Interviewer: The target is RimI, a ribosomal protein S18 acetylase from Propionibacteriales. What chemical problem does this site pose?

Designer: It offers a strand edge, where backbone groups need hydrogen-bond partners amid greasy side chains, next to a more polar helix end and loop. All structures and outcomes here are model predictions, untested by experiment.

Interviewer: The target sequence is: MLLRPLLVSDADELAELQRVAFAEEARRFGDPSLPALTQTVAELAREIRASAGIVAIAGTELAGVVRTRETAGTLYVTRLVVAPAHQQRGIGTALMRAAEQQTAAVRACLFVRPRNEAVLAFYRRLGYAPADGATVDADQELVGLTKELCPPHRVGEQSSAYADS

The starting minibinder, our first baseline, is: MEKYDVVIKFESKELAERYKKPLGNVIKLGPYDLKDPKGKKEFEKEYEKLQKKYGDDVIIIAIPAEKAEDYVKKNQ

The two are predicted to dock like this:
């Protein structure tokens, strides 16, 4: 399996992958993904130029993507998609780990449907949890999950243990 | 500008020892310009050779060349 940067040249394959994944989610949760159905390949290509992402390649096929945005020391995972034919092969885990390990951000954040128990369990295994004091309400459309990424990041009150290196 | 090196990351220390390799190491296969169709094609050929050699024992990661050594250090 190859992990590489998301490229503008992936736009056609990515559009199809996302369309298939949104159709399945929309069917399961009764939420048709009209924006994903109306987004042109040209619009997706512009988003690829303006943001970050990592793709997983299995053989010659685009098997998955993680799309991200960074702001104010936080990595936002805006989308994680694995092709149905490639699911349960650790591709989602590999994409998330690569995104987390390549960022300078100190925290990651993402949003999931609280009714999607499989996805919640997936992110919990990766160390994601609701923010301190937050409760998961099953009636919420989305719940935010966070993870601390970089404990040795030097922000003012750094411990002496870092200085020894 | 978008020149990439390759990091080979073994799924375990046991697999790395079987190949007599570090858990993660940089293999300089380029540089490649992945934004250029010719450069992308050349990279994909080299990726296929690595995939045939190591199979599912590794994840192959293309990283900006200036970041590859630091990435490996973080993942040892």
């Amino acid at each position: 399996m190859l992990l590489r940067p998301l490229l503008v040249s992936d736009a056609d394959e990515l559009a199809e992958l996302q369309r298939v994944a949104f159709a399945e989610e929309a069917r399961r949760f009764g939420d048709p993904s009209l924006p994903a159905l109306t987004q042109t390949v040209a619009e997706l290509a512009r988003e690829i130029r303006a943001s970050a992402g990592i793709v997983a390649i299995a053989g010659t096929e685009l098997a998955g993507v993680v799309r991200t945005r960074e702001t104010a020391g936080t990595l936002y995972v805006t989308r994680l998609v694995v092709a149905p034919a490639h699911q349960q092969r650790g591709i989602g885990t590999a994409l998330m780990r690569a995104a987390e390990q390549q960022t300078a951000a100190v925290r990651a954040c993402l949003f999931v449907r609280p009714r999607n128990e499989a996805v919640l369990a997936f992110y919990r295994r990766l160390g994601y949890a609701p923010a301190d004091g937050a409760t998961v309400d099953a009636d919420q459309e989305l719940v935010g999950l966070t993870k601390e990424l970089c404990p040795p990041h030097r922000v003012g009150e750094q411990s002496s243990a870092y200085a020894d290196s | 500008m978008e020149k990439y090196d390759v990091v080979i990351k073994f799924e375990s220390k046991e697999l790395a020892e079987r190949y007599k390799k570090p858990l993660g190491n940089v293999i300089k296969l380029g540089p490649y310009d992945l934004k250029d169709p010719k450069g992308k094609k050349e990279f994909e050929k080299e990726y296929e050779k690595l995939q045939k050699k190591y199979g599912d024992d590794v994840i192959i990661i293309a990283i900006p060349a200036e970041k590859a050594e630091d990435y490996v250090k973080k993942n040892q």

How do they meet?

Designer: Binder Ile60 and Ala62 pair their backbones with target Met1 and Leu3. The binder's second helix covers target Leu2, and its third reaches target Gln101 and Gln102.

Interviewer: Does the binder replacement Leu34Ile sacrifice binding strength?

Designer: No, predicted strength is preserved. Either isomer rests against target Pro5 and Leu7 from this loop, so branching seems unimportant. We keep leucine.

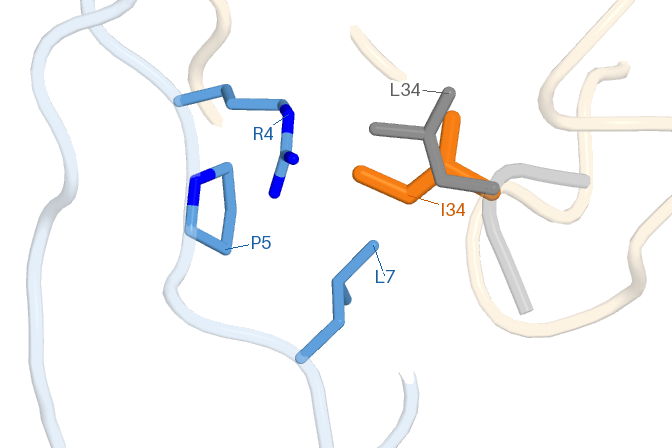
Leu34Ile beside target Arg4, Pro5 and Leu7, with the old side chain gray, the new orange and target residues blue. Only one of the repeated predictions is pictured each time, with dashes for its possible hydrogen bonds; some don't hold up in repeat predictions, and the text doesn't count them.

Interviewer: Could Glu44Asp+Ile59Leu+Asp70Glu boost binding?

Designer: Yes, a boost is predicted, and this becomes the baseline. Binder Leu59 lies against target Met1 and Leu3, as isoleucine does, while neither acidic position makes steady contact. Leucine may fit better, but the three effects cannot be separated.

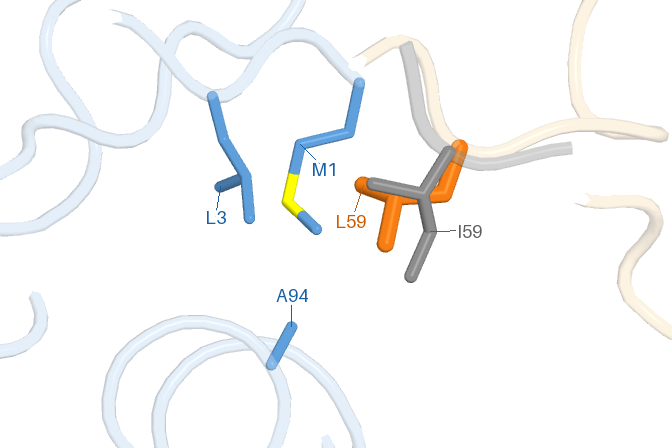
Ile59Leu with target Met1, Leu3 and Ala94.

Interviewer: Would Phe43Ala+Gln51Lys+Ala62Leu+Lys67Arg leave binding unaffected?

Designer: No, predicted binding drops sharply. Binder Ala43 gives up the ring's contact with target Leu2, and binder Arg67 only grazes the target where lysine hydrogen-bonds to the Gln102 backbone. Binder Tyr47 also loses its hydrogen bond to target Gly59, although strand pairing survives. Any of these losses could contribute, and the baseline stays.

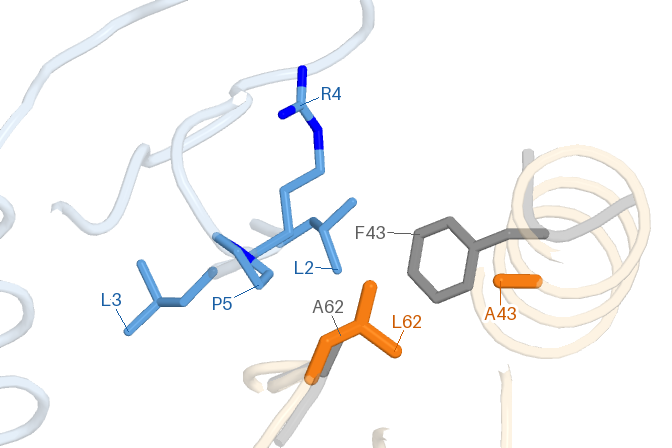
Ala62Leu and Phe43Ala with target Leu2, Leu3, Arg4 and Pro5.

Interviewer: With Leu59Ala, would the complex be more or less stable?

Designer: Less stable, in the prediction. Leucine reaches target Met1 and Leu3, whereas alanine merely brushes Met1. A methyl group is probably too small to cover this greasy patch, so leucine stays.

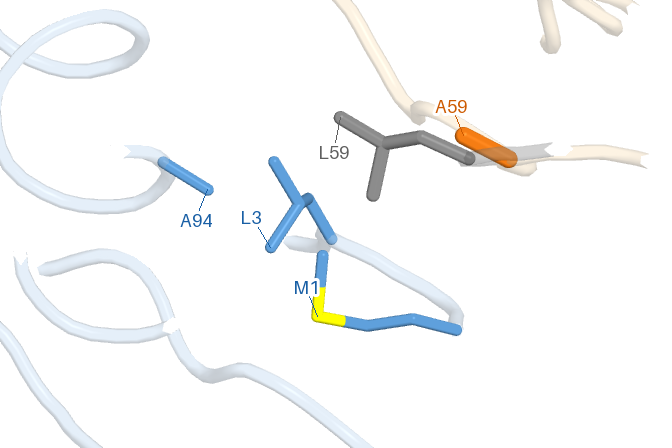
Leu59Ala with target Met1, Leu3 and Ala94.

Interviewer: Does the Leu34Lys+Glu70Asn+Lys74His candidate lose affinity?

Designer: Yes, a great deal of predicted affinity, so we discard it. The binder shifts: position 34 trades target Pro5 for Leu7, and positions 70 and 74 settle against target Pro152. Lysine may suit the nonpolar spot less than leucine or isoleucine, but it isn't tried alone.

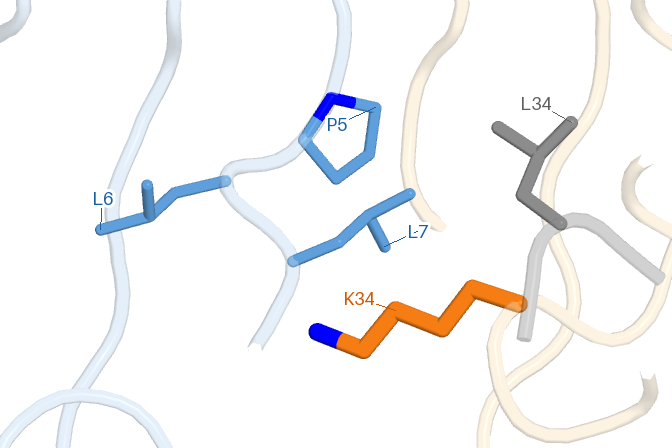
Leu34Lys with target Pro5, Leu6 and Leu7.

Interviewer: Does Tyr4Trp+Lys40Met+Ile60Val+Asn75Gln sacrifice strength?

Designer: Yes, predicted strength falls, and the baseline stands. Binder Met40 removes a like charge beside target Arg4, Gln75 hydrogen-bonds to target Gln101, and Trp4 and Val60 keep their predecessors' partners. However, position 40 leaves target Leu7, and binder Tyr47 loses its bond to target Gly59, which may outweigh the gains.

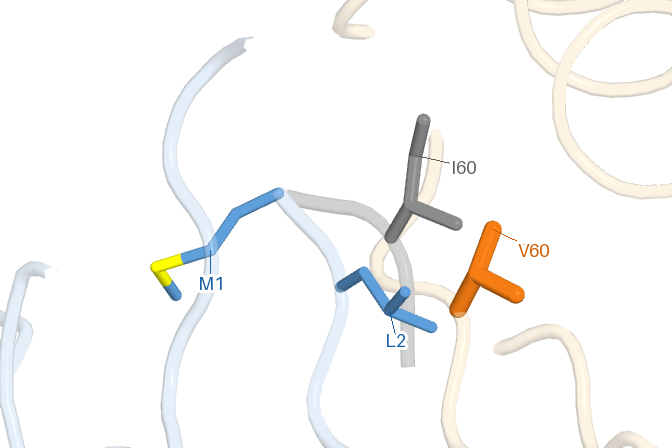
Ile60Val with target Met1 and Leu2.

Interviewer: Could Tyr4Arg+Phe43Tyr+Gln51Phe strengthen binding?

Designer: No, predicted binding is far weaker, and we set it aside. In the baseline, these positions meet target Pro5, Leu2 and, lightly, Gly59. The candidate has no reliable placement, so contacts cannot identify the cause.

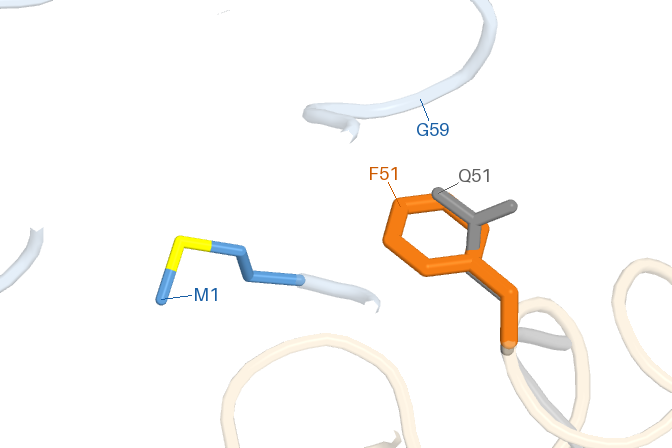
Gln51Phe laid onto the earlier design's pose, with target Met1 and Gly59.

Interviewer: Is it true that Lys67Phe would leave binding unaffected?

Designer: No, predicted binding rises, giving a new baseline. Lysine's hydrogen bond to the target Gln102 backbone gives way to a ring lying against target Gln102, Thr103 and Pro152. Binder Lys74 also gains a bond to the target Cys150 backbone. Even polar residues have carbon surfaces, and covering them probably repays the lost bond.

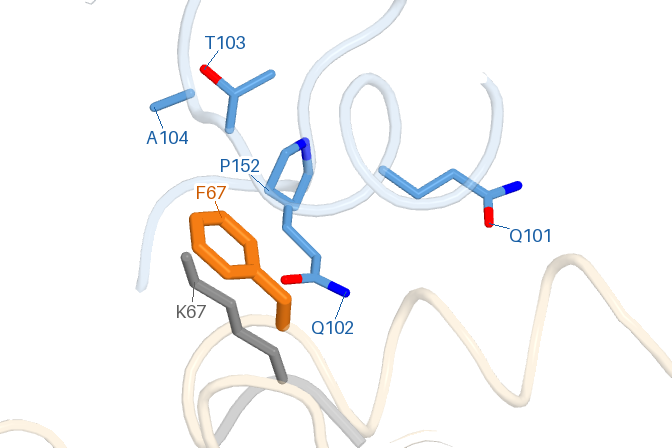
Lys67Phe with target Gln101, Gln102, Thr103, Ala104 and Pro152.

Interviewer: Would Ile60Leu+Ile61Val+Phe67Pro make the complex more or less stable?

Designer: Less stable, as modelled, so the baseline holds. Binder positions 60 and 61 keep their partners, but Pro67 has no steady contact. The pose moves, and binder Pro64, Glu70 and Tyr71 lose contacts too. Proline lacks the aromatic surface and can disturb a helix, making it the likeliest cause.

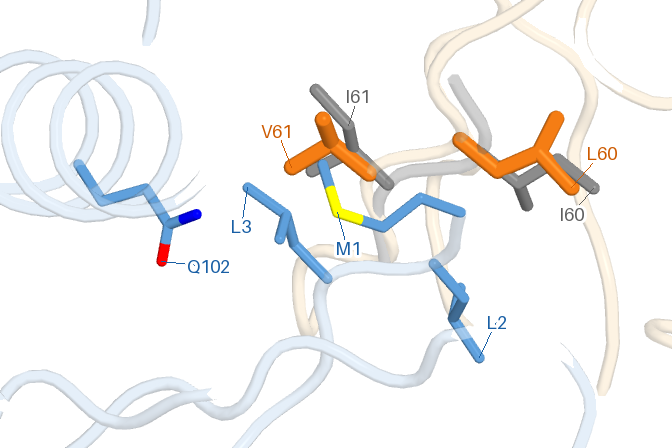
Ile60Leu and Ile61Val with target Met1, Leu2, Leu3 and Gln102.

Interviewer: Does Asp5Ile+Ile61Val+Ile63Val+Tyr71Phe lose affinity?

Designer: No, it gains predicted affinity and becomes the baseline. Binder Val61, Val63 and Phe71 still meet target Leu3, Gln102 and Gln101 respectively, while position 5 stays off the interface. Binder Phe67 now reaches target Ala104. Smaller side chains may allow closer seating, though no single replacement earns the credit.

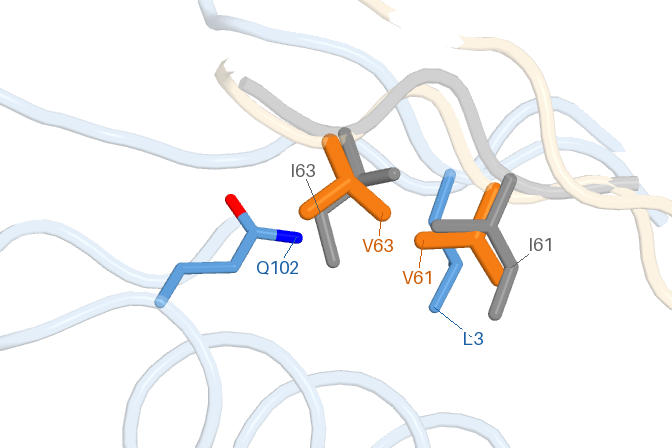
Ile61Val and Ile63Val with target Leu3 and Gln102.

Interviewer: Does Asn25Gly+Lys28Met+Glu66Lys cost any strength?

Designer: No, predicted strength holds. None of these positions steadily touches the target before or after, which probably explains the indifference. We keep the baseline.

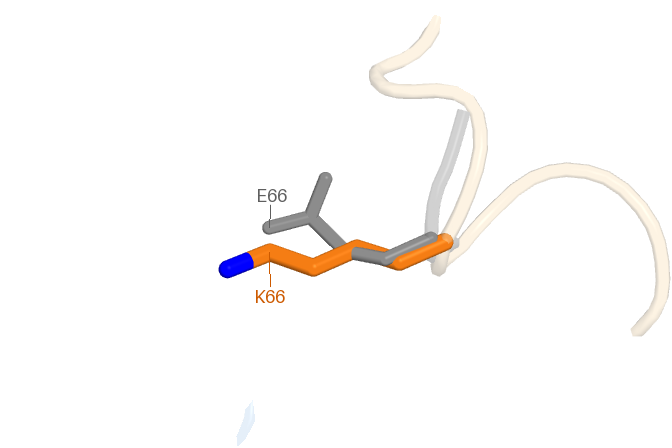
Glu66Lys, with no target residue close enough to be drawn.

Interviewer: Could Val6Leu+Ile8Val+Gln51Asp boost binding?

Designer: No, predicted binding stays level, so nothing carries forward. The shorter binder Asp51 loses glutamine's hydrogen bond to the target Gly59 backbone. Binder Leu6 skims target Leu2, position 8 stays clear, and binder Phe43 takes over from Lys40 against target Arg4. Small gains may offset the losses.

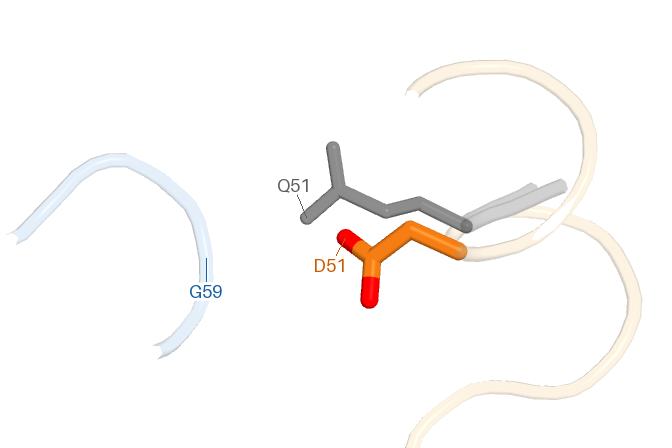
Gln51Asp with target Gly59.

Interviewer: Would Lys35Ile+Tyr47Phe+Val58Ile+Phe67Tyr leave binding unaffected?

Designer: No, predicted binding falls steeply, and we drop it. Binder Phe47 still covers target Leu2 but lacks the hydroxyl for bonding to target Gly59, where binder Gln51 also loses packing. Binder Tyr67 misses target Ala104. These losses may outweigh binder Ile58's new backbone bond to target Met1.

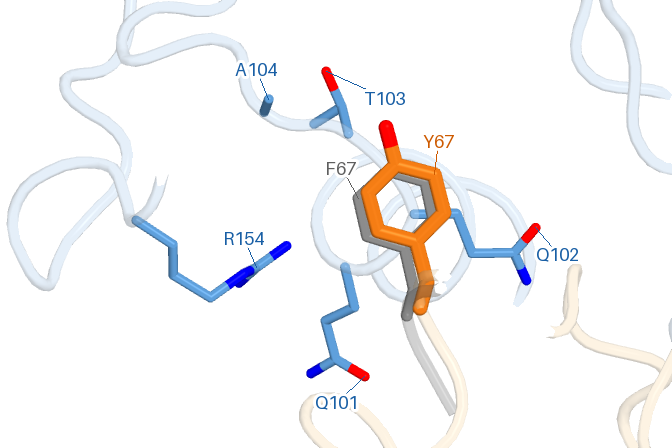
Phe67Tyr with target Gln101, Gln102, Thr103, Ala104 and Arg154.

Interviewer: With Val6Leu+Gln51Asp+Glu66Lys, is the complex more or less stable?

Designer: About equally stable in the prediction, leaving the baseline unchanged. Binder Asp51 again gives up the bond to target Gly59, Leu6 grazes target Leu2, and Lys66 makes no steady contact. Glutamine's bond seems dispensable in this combination.

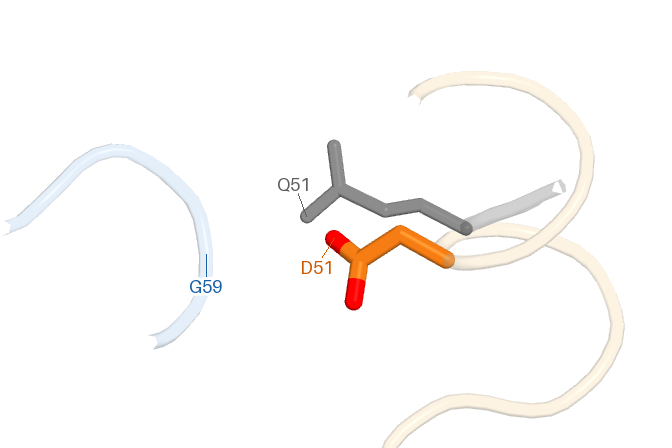
Gln51Asp beside target Gly59.

Interviewer: Does Ile60Asp+Ala62Glu+Phe67Ile lose affinity?

Designer: Yes, predicted affinity plunges, and we discard it. No dependable pose emerges. In the baseline, binder Ile60 and Ala62 pair with the target strand and meet Leu2 and Arg4. Burying acids there is probably costly, despite the nearby arginine, and the ring at binder position 67 is gone too.

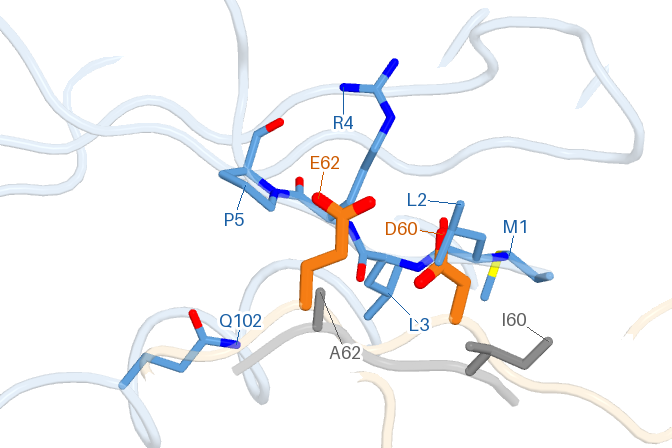
Ala62Glu and Ile60Asp laid onto the earlier design's pose, with target Met1, Leu2, Leu3, Arg4, Pro5 and Gln102.

Interviewer: Which design is best overall?

Designer: The one carrying Asp5Ile+Glu44Asp+Ile59Leu+Ile61Val+Ile63Val+Lys67Phe+Asp70Glu+Tyr71Phe. Its predicted binding is far better than the starting design's, with a confidently modelled interface.

Its sequence is: MEKYIVVIKFESKELAERYKKPLGNVIKLGPYDLKDPKGKKEFDKEYEKLQKKYGDDVLIVAVPAEFAEEFVKKNQ

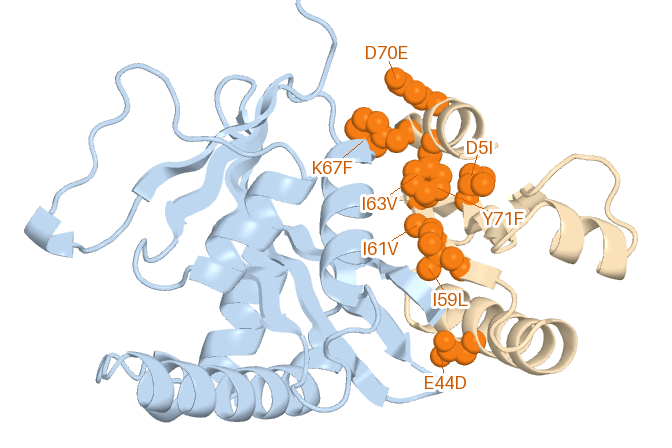
The final complex, target pale blue and binder pale orange, with side chains that differ from the start as orange spheres.

Interviewer: What does this target want from a binder?

Designer: The predictions favor a nonpolar strand at binder positions 59 to 63, paired with target Met1 and Leu3, with leucine rather than alanine at 59. They favor phenylalanine at binder position 67, against target Gln102, Thr103 and Ala104. Those choices at 59 and 67 have single-replacement support.

Less directly, they favor binder Phe43 and Tyr47 over target Leu2, with the tyrosine hydroxyl reaching target Gly59. Binder Tyr4 and a leucine or isoleucine at 34 cover target Pro5, while binder Phe71 meets target Gln101. On the evidence of combined replacements, avoid acids in the pairing strand, lysine at 34, proline at 67, and stripping the ring from 43 or the hydroxyl from 47.